An arginine, set on a strand among glutamates and aromatic side chains, was the most distinctive residue of the site studied on the target, a GNAT-family acetyltransferase from Salibacterium.

The target sequence was: MEELFDEEDVRSVFFLIRQLRPRLHEEEYIKAVRRMQQEGYRLFAWKEEGTFTAAAGLRFQENLYNGRHVWLDDFVTDERKRSQGIGRKALSDIESFAALHGAERVVLSSGLERTQAHSFYENKMNYGKKSFVFTSARLDEKGGRQ

The starting design, a 74-residue minibinder, was: MDEELFEEFARFAVRYFREKGLDPRSGLRDVALKEEAFKAFLKERPEFEEEVKRNPQLKSEAASAALRYARRSR

Predicted starting complex, target first:
Amino acid sequence: MEELFDEEDVRSVFFLIRQLRPRLHEEEYIKAVRRMQQEGYRLFAWKEEGTFTAAAGLRFQENLYNGRHVWLDDFVTDERKRSQGIGRKALSDIESFAALHGAERVVLSSGLERTQAHSFYENKMNYGKKSFVFTSARLDEKGGRQ
Amino acid sequence: MDEELFEEFARFAVRYFREKGLDPRSGLRDVALKEEAFKAFLKERPEFEEEVKRNPQLKSEAASAALRYARRSR
């Protein structure tokens, strides 16, 4: 497990992140990650045979209903290697890392359409579904209502 | 005080990895090796231990700063 800090490193895993976020342009990705890193976002990756096979973006957070936790913002394994247990190893490493640094839980949301990911989290990793995520319309498009 | 921590860790980490025959930049990226370097640093400089315990993000920031330092100190 490696932590990725600078632009060169962040760029090196874009090919994985794009599998999760297929509409994301590379320069948008770089700019966003670099900005988010100033705000506590941390990017990690896993290698096999010199090639990155998984990536994770996460934040250490605290709120009143999860306590101290890691929010797993982005998590992706290479679609070409998904059946090799890479996701289980990577998420187990994240859980161990989170616990070492004082987090009580790992928390995430997963899009409603991502049924394979839901089965992975629930059936292989024993995660529970706890709440719904609700998203407003874009706020810059609501500018005539108030 | 954070600036002092970053400078002191950066110098320590470059020396630490070089003495082990490792590229300091590779060592600073590896989460396990970085953690061991930080542990050795805090053993040598225990005055920083409480500050790091209160703010776990300081380790990541110190590693980022050390990586930049390692690029210049070839």
């Amino acid at each position: 497990m490696e932590e990725l800090f600078d632009e060169e490193d962040v760029r090196s895993v874009f090919f994985l992140i794009r599998q999760l976020r297929p509409r994301l342009h590379e320069e948008e990705y770089i700019k966003a990650v670099r900005r988010m890193q100033q705000e506590g976002y941390r990017l990690f990756a896993w290698k096999e045979e010199g090639t990155f096979t998984a990536a994770a973006g996460l934040r250490f957070q605290e709120n009143l209903y999860n306590g101290r936790h890691v929010w797993l913002d982005d998590f992706v394994t290479d679609e070409r290697k998904r059946s090799q247990g890479i996701g289980r190893k990577a998420l187990s490493d994240i859980e161990s890392f989170a616990a070492l640094h004082g987090a009580e839980r790992v928390v995430l949301s997963s899009g409603l359409e991502r049924t394979q990911a839901h089965s992975f989290y629930e059936n292989k990793m024993n995660y529970g579904k706890k709440s719904f995520v609700f998203t407003s319309a874009r706020l810059d498009e609501k500018g005539g209502r108030q | 005080m954070d600036e002092e921590l970053f400078e002191e860790f950066a110098r320590f980490a470059v020396r630490y990895f070089r003495e082990k025959g490792l590229d300091p930049r590779s060592g600073l990226r590896d989460v396990a090796l970085k953690e061991e370097a930080f542990k050795a640093f805090l053993k040598e400089r225990p005055e920083f231990e409480e500050e790091v315990k209160r703010n776990p993000q300081l380790k990541s920031e110190a590693a980022s700063a050390a990586l930049r330092y390692a690029r210049r100190s070839r």

All structures and binding outcomes described here were computed, and none was measured. In the starting model, binder Arg29 and Val31 formed backbone hydrogen bonds with target Glu3 and Met1, respectively. Binder Ser60 lay against the arginine, Arg42, while binder Ala63, Ser64 and Leu67 gathered around target Phe5. Each trial was compared with the baseline, the best design up to that point.

The first trial, p.Arg29Ile + p.Glu35Trp, seemed to hurt predicted binding. Binder Arg29 had formed a salt bridge with target Asp9, whereas Glu35 only grazed target His101. The variant could not be placed reliably. Loss of the charge pair was a plausible cause, although the two mutations were not separated.

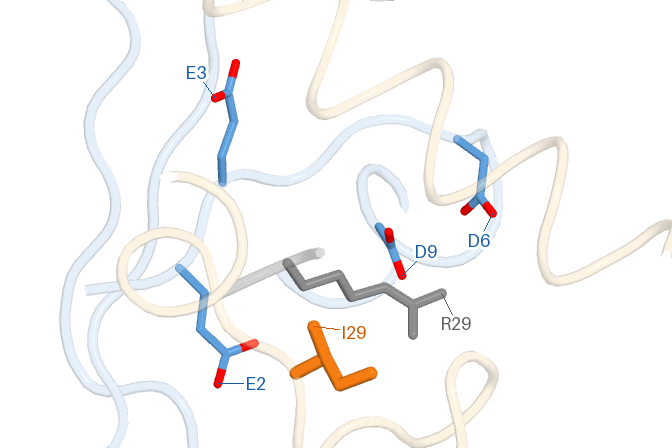
The p.Arg29Ile mutation overlaid on the earlier pose, with the old side chain gray, the new one orange, and target Glu2, Glu3, Asp6 and Asp9 blue. Here and below, any dashes link polar atoms that lie close in one sampled model; the text counts only contacts that most of the models share.

In the p.Leu28Met + p.Val31Tyr variant, the modelled interaction was weakened, and no dependable pose emerged. Binder Leu28 had scarcely reached target Phe5, but Val31 had nestled among target Met1, Glu2, Phe44 and Phe97. Tyrosine may have been too large for that mostly nonpolar recess.

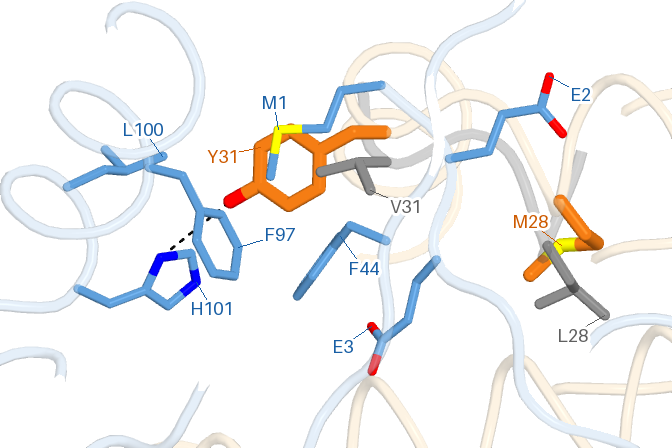
The p.Leu28Met + p.Val31Tyr mutations, with target residues including Met1, Phe44 and Phe97.

The binder with p.Asp30Asn + p.Glu35Arg was predicted to underperform the baseline. Binder Asp30, in a loop, had brushed target Met1 and Glu2, and Glu35 was similarly peripheral. These light contacts did not explain the decline, and the variant's placement was uncertain.

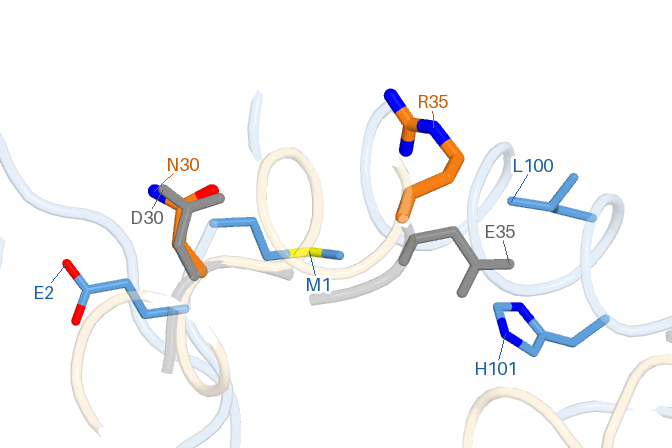
The p.Asp30Asn + p.Glu35Arg mutations beside target Met1, Glu2, Leu100 and His101.

The computed interaction between the target and the p.Arg29Tyr + p.Val31His variant suffered, leaving no trustworthy pose. The pair removed the charge facing target Asp9 and replaced a compact hydrophobic side chain with a polar ring. Either change could have been responsible.

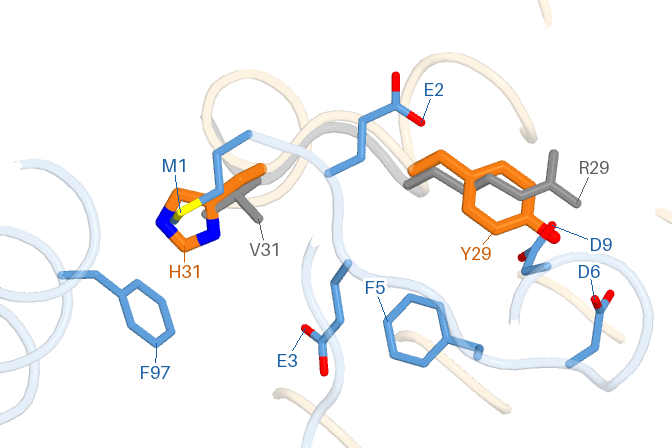
The p.Arg29Tyr + p.Val31His mutations overlaid on the earlier pose, near target Met1, Glu3, Asp9 and Phe97.

The p.Gln57Asn mutation appeared to help predicted binding and was carried forward. On the binder's fifth helix, Gln57 had only skimmed target Gly40, whereas Asn57 hydrogen-bonded to target Arg42. Neighbouring Pro56 gained a backbone hydrogen bond to Arg42 and contact with target Phe60, suggesting that the shorter amide let this end of the helix settle closer.

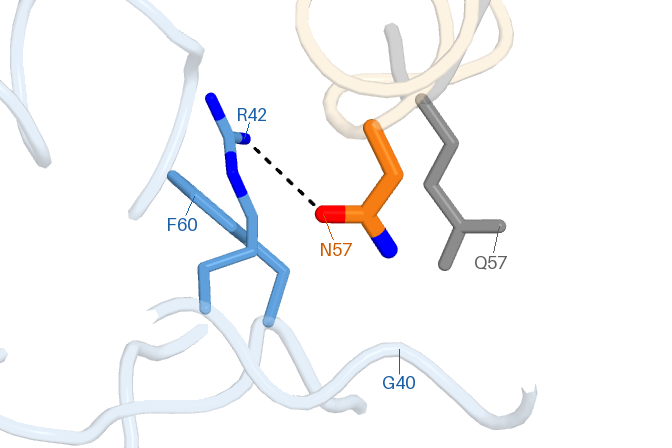
The p.Gln57Asn mutation with target Gly40, Arg42 and Phe60.

In the p.Ser60Asp variant, the predicted interaction was greatly weakened. Binder Ser60 had hydrogen-bonded to both Glu3 and Arg42 of the target, and its replacement left no credible pose. Aspartate might have paired with the arginine, but its added bulk and its repulsion of Glu3 probably counted for more.

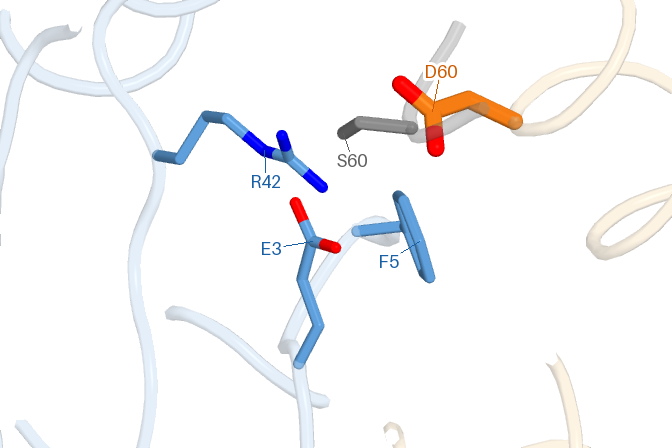
The p.Ser60Asp mutation with target Glu3, Phe5 and Arg42.

The binder with p.Asp30Gln + p.Ser64Arg was expected to outbind the baseline and replaced it. Binder Gln30 remained marginal, Arg64 rested on target Phe5 as serine had, and Ser60 lost its hydrogen bond to Arg42. The contacts thus offered no clear explanation, although both mutations made the binder more positive near an acidic stretch of the target.

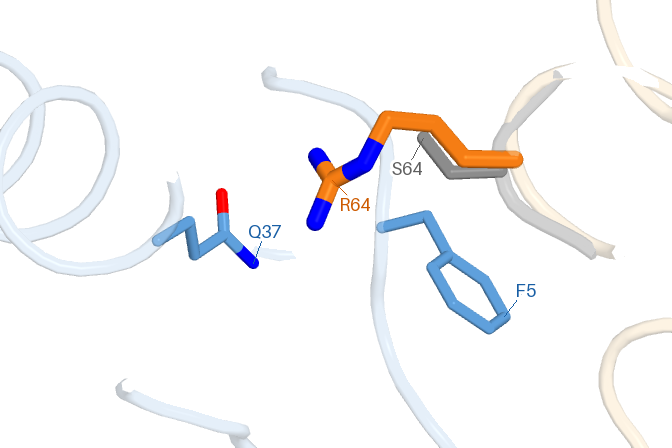
The p.Ser64Arg mutation with target Phe5 and Gln37.

With p.Lys34Tyr + p.Ser60Gln, the modelled interaction suffered severely, and the binder could not be positioned with confidence. Binder Lys34 had formed a salt bridge with target Glu3, which tyrosine could not supply. Glutamine may also have crowded the space beside Arg42.

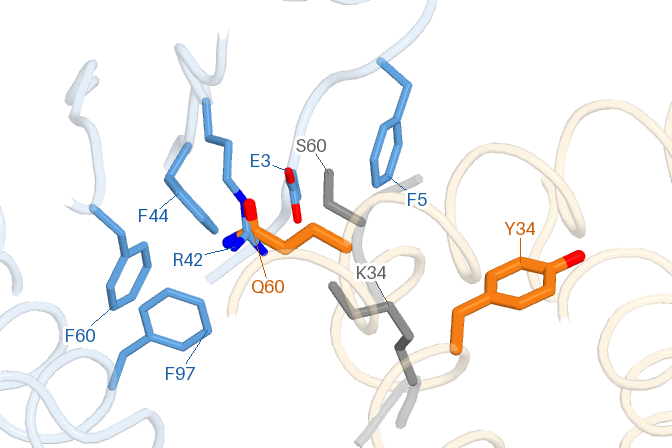
The p.Lys34Tyr + p.Ser60Gln mutations overlaid on the earlier pose, near target Glu3, Arg42 and Phe44.

The p.Arg29Phe + p.Ser60Phe pair seemed to hurt predicted binding badly, and no reliable complex resulted. The likely costs, which this trial could not separate, were the loss of the salt bridge to target Asp9 and a large ring where serine had fitted between target Glu3 and Arg42.

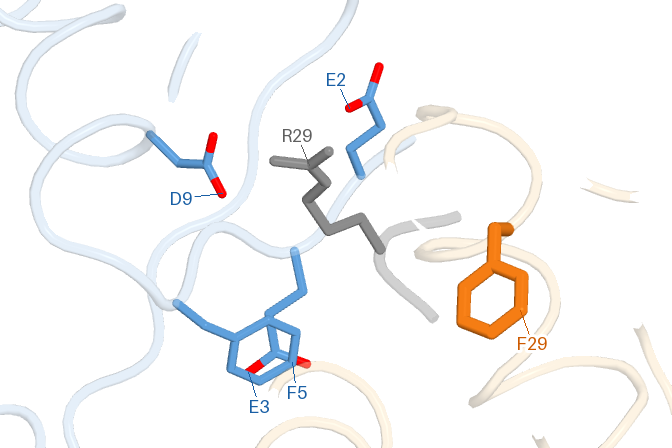
The p.Arg29Phe mutation overlaid on the earlier pose, with target Glu2, Glu3, Phe5 and Asp9.

In the p.Lys59Glu variant, the computed interaction was strengthened, and the mutation was kept. Binder Lys59 had hardly touched target His101, whereas Glu59 hydrogen-bonded to it and formed a salt bridge with Arg42. Binder Asn57 lost its bond to Arg42, but Val31 gained contact with target Glu3, Pro56 met His101, and Lys53 made a backbone hydrogen bond to target Arg68. The charge reversal presumably gave Arg42 a partner in place of a like charge.

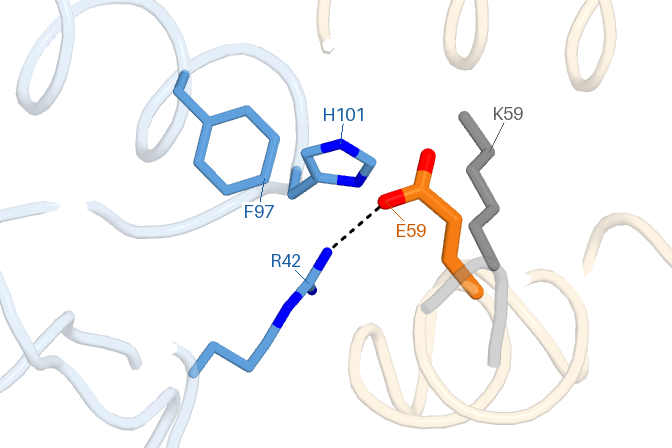
The p.Lys59Glu mutation with target Arg42, Phe97 and His101.

The binder with p.Asn57Asp + p.Arg64Phe was predicted to fall far below the baseline, and its pose was unresolved. Binder Asn57 had lightly touched target Gly40, Arg42 and Phe60, while Arg64 lay on Phe5. Phenylalanine could in principle have packed there too, but both mutations made the binder more negative, perhaps to its cost near the target's acidic residues.

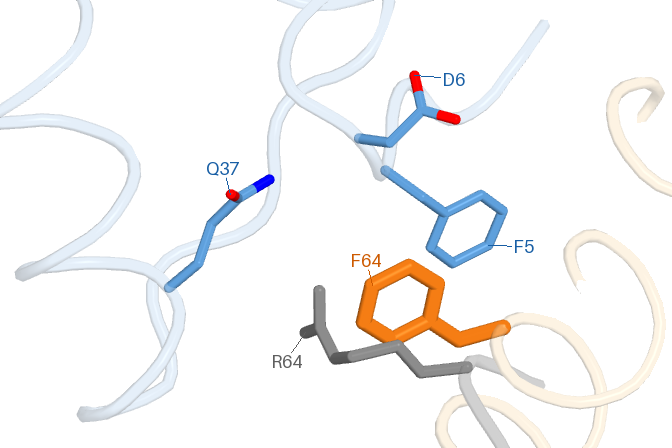
The p.Arg64Phe mutation with target Phe5, Asp6 and Gln37.

The modelled interaction between the target and the p.Leu33Ile variant was essentially unaffected, and the baseline stood. Neither side chain at this third-helix position made lasting contact with the target. Salt bridges appeared from binder Arg25 to target Asp6 and from binder Arg29 to target Glu2, without evident benefit.

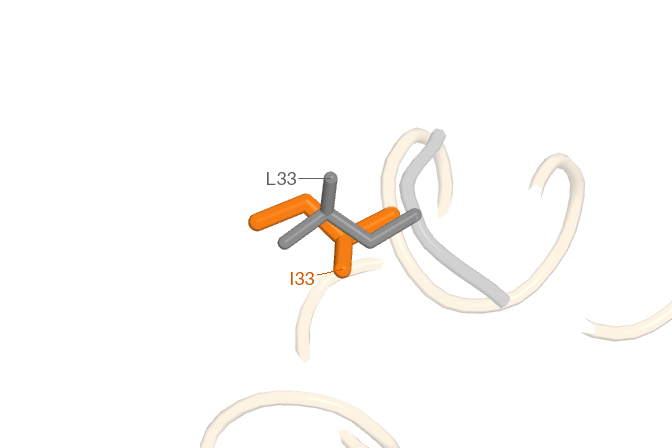
The p.Leu33Ile mutation, with no target residue close enough to be drawn.

The p.Lys34Arg mutation appeared to hurt predicted binding. Arginine kept the salt bridge to target Glu3 and, like lysine, lay near the positive Arg42. Binder Asn57 regained its bond to Arg42, but the contacts that Val31, Lys53 and Pro56 had acquired with p.Lys59Glu disappeared. The broader guanidinium group may have shifted the binder's seating.

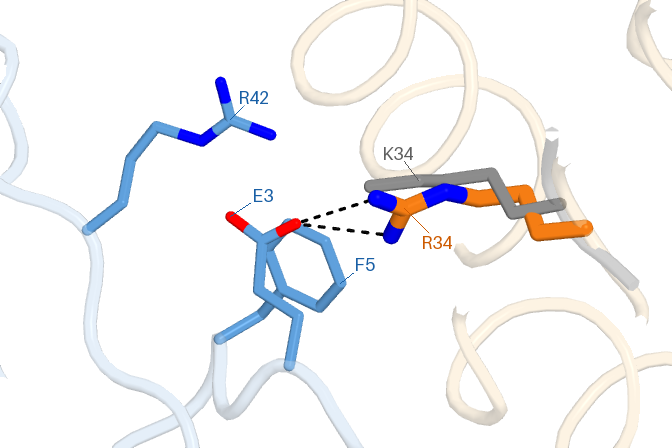
The p.Lys34Arg mutation with target Glu3, Phe5 and Arg42.

In the p.Ser60Thr variant, the predicted interaction was weakened. Threonine still leaned on target Arg42 but hydrogen-bonded to it instead of Glu3. The binder gained a salt bridge from Arg29 to target Glu2, yet lost the one from Lys34 to Glu3, the packing of Glu35 against target Leu100 and the bond from Lys53 to Arg68. Even one extra methyl group was apparently hard to accommodate.

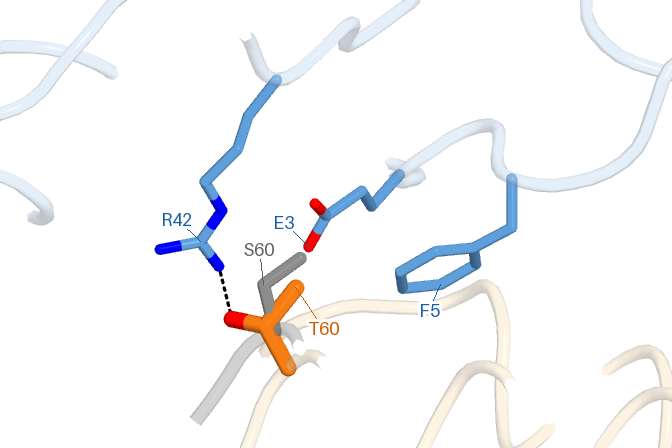
The p.Ser60Thr mutation with target Glu3, Phe5 and Arg42.

The binder with p.Ser60Ala + p.Arg71Glu was computed to outbind the baseline, and both mutations were retained. Binder Ala60 stayed against Arg42 without the hydrogen bond to Glu3, while Glu71 gave up the salt bridge to target Asp6 and found no stable partner. These losses did not explain the gain, and neither mutation could be credited alone. Alanine was nevertheless consistent with a need for little bulk at position 60.

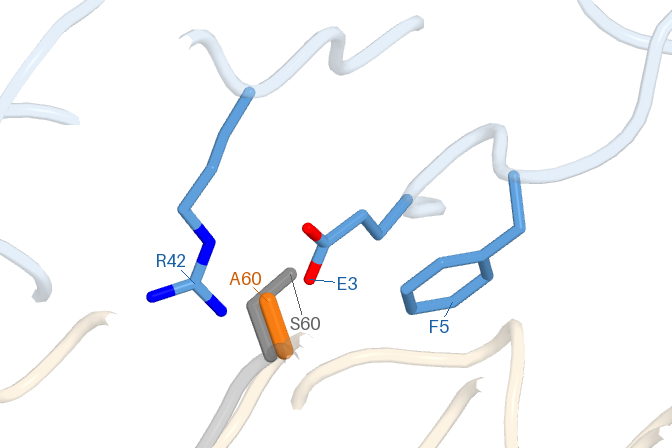
The p.Ser60Ala mutation with target Glu3, Phe5 and Arg42.

With p.Met1Gly + p.Lys34Arg, the modelled interaction suffered markedly. The binder's first residue had no persistent target contact in either form. Arg34 kept the salt bridge to Glu3 and remained close to Arg42, while Val31 again lost its contact with Glu3. The direction matched that of p.Lys34Arg alone, but the contacts did not account for the larger drop.

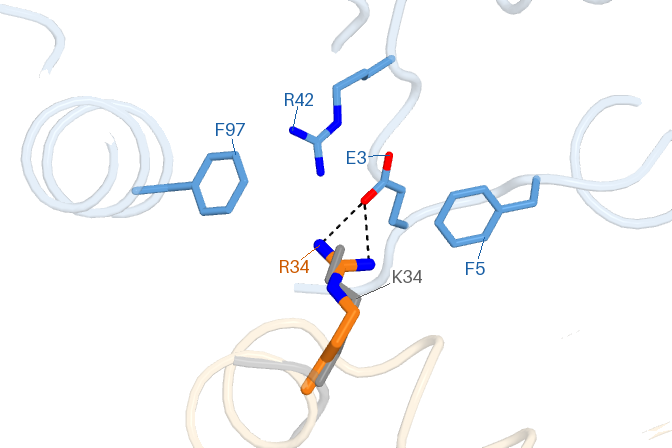
The p.Lys34Arg mutation with target Glu3, Phe5, Arg42 and Phe97.

The best design overall carried p.Asp30Gln + p.Gln57Asn + p.Lys59Glu + p.Ser60Ala + p.Ser64Arg + p.Arg71Glu. It had a confidently modelled interface and was predicted to bind far better than the starting design.

Its sequence was: MDEELFEEFARFAVRYFREKGLDPRSGLRQVALKEEAFKAFLKERPEFEEEVKRNPNLEAEAARAALRYAERSR

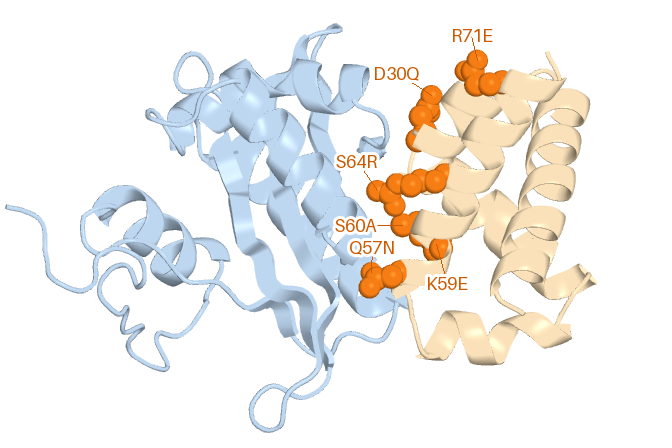
The final complex, with the target pale blue, the binder pale orange and the side chains that differ from the start as orange spheres.

Taken together, the predictions favored a binder that held the target's N-terminal segment and surrounded Arg42. The first task fell to binder Arg29 and Lys34, whose positive charges met target Asp9 and Glu3, and to the compact, hydrophobic Val31 against target Phe44 and Phe97. Binder Ala63, Arg64 and Leu67 covered target Phe5. Around Arg42, the favored arrangement comprised Pro56 against target Phe60 and His101, a short amide at position 57, an acid at 59 and a very small side chain at 60.

Single mutations argued against aspartate or threonine at binder position 60 and against arginine in place of Lys34. Paired mutations argued, less directly, against rings at positions 31 and 60, against removing Arg29, and against aspartate at 57 together with phenylalanine at 64. Charge had to be placed precisely, since an acid improved predicted binding at position 59 but sharply reduced it one residue further along.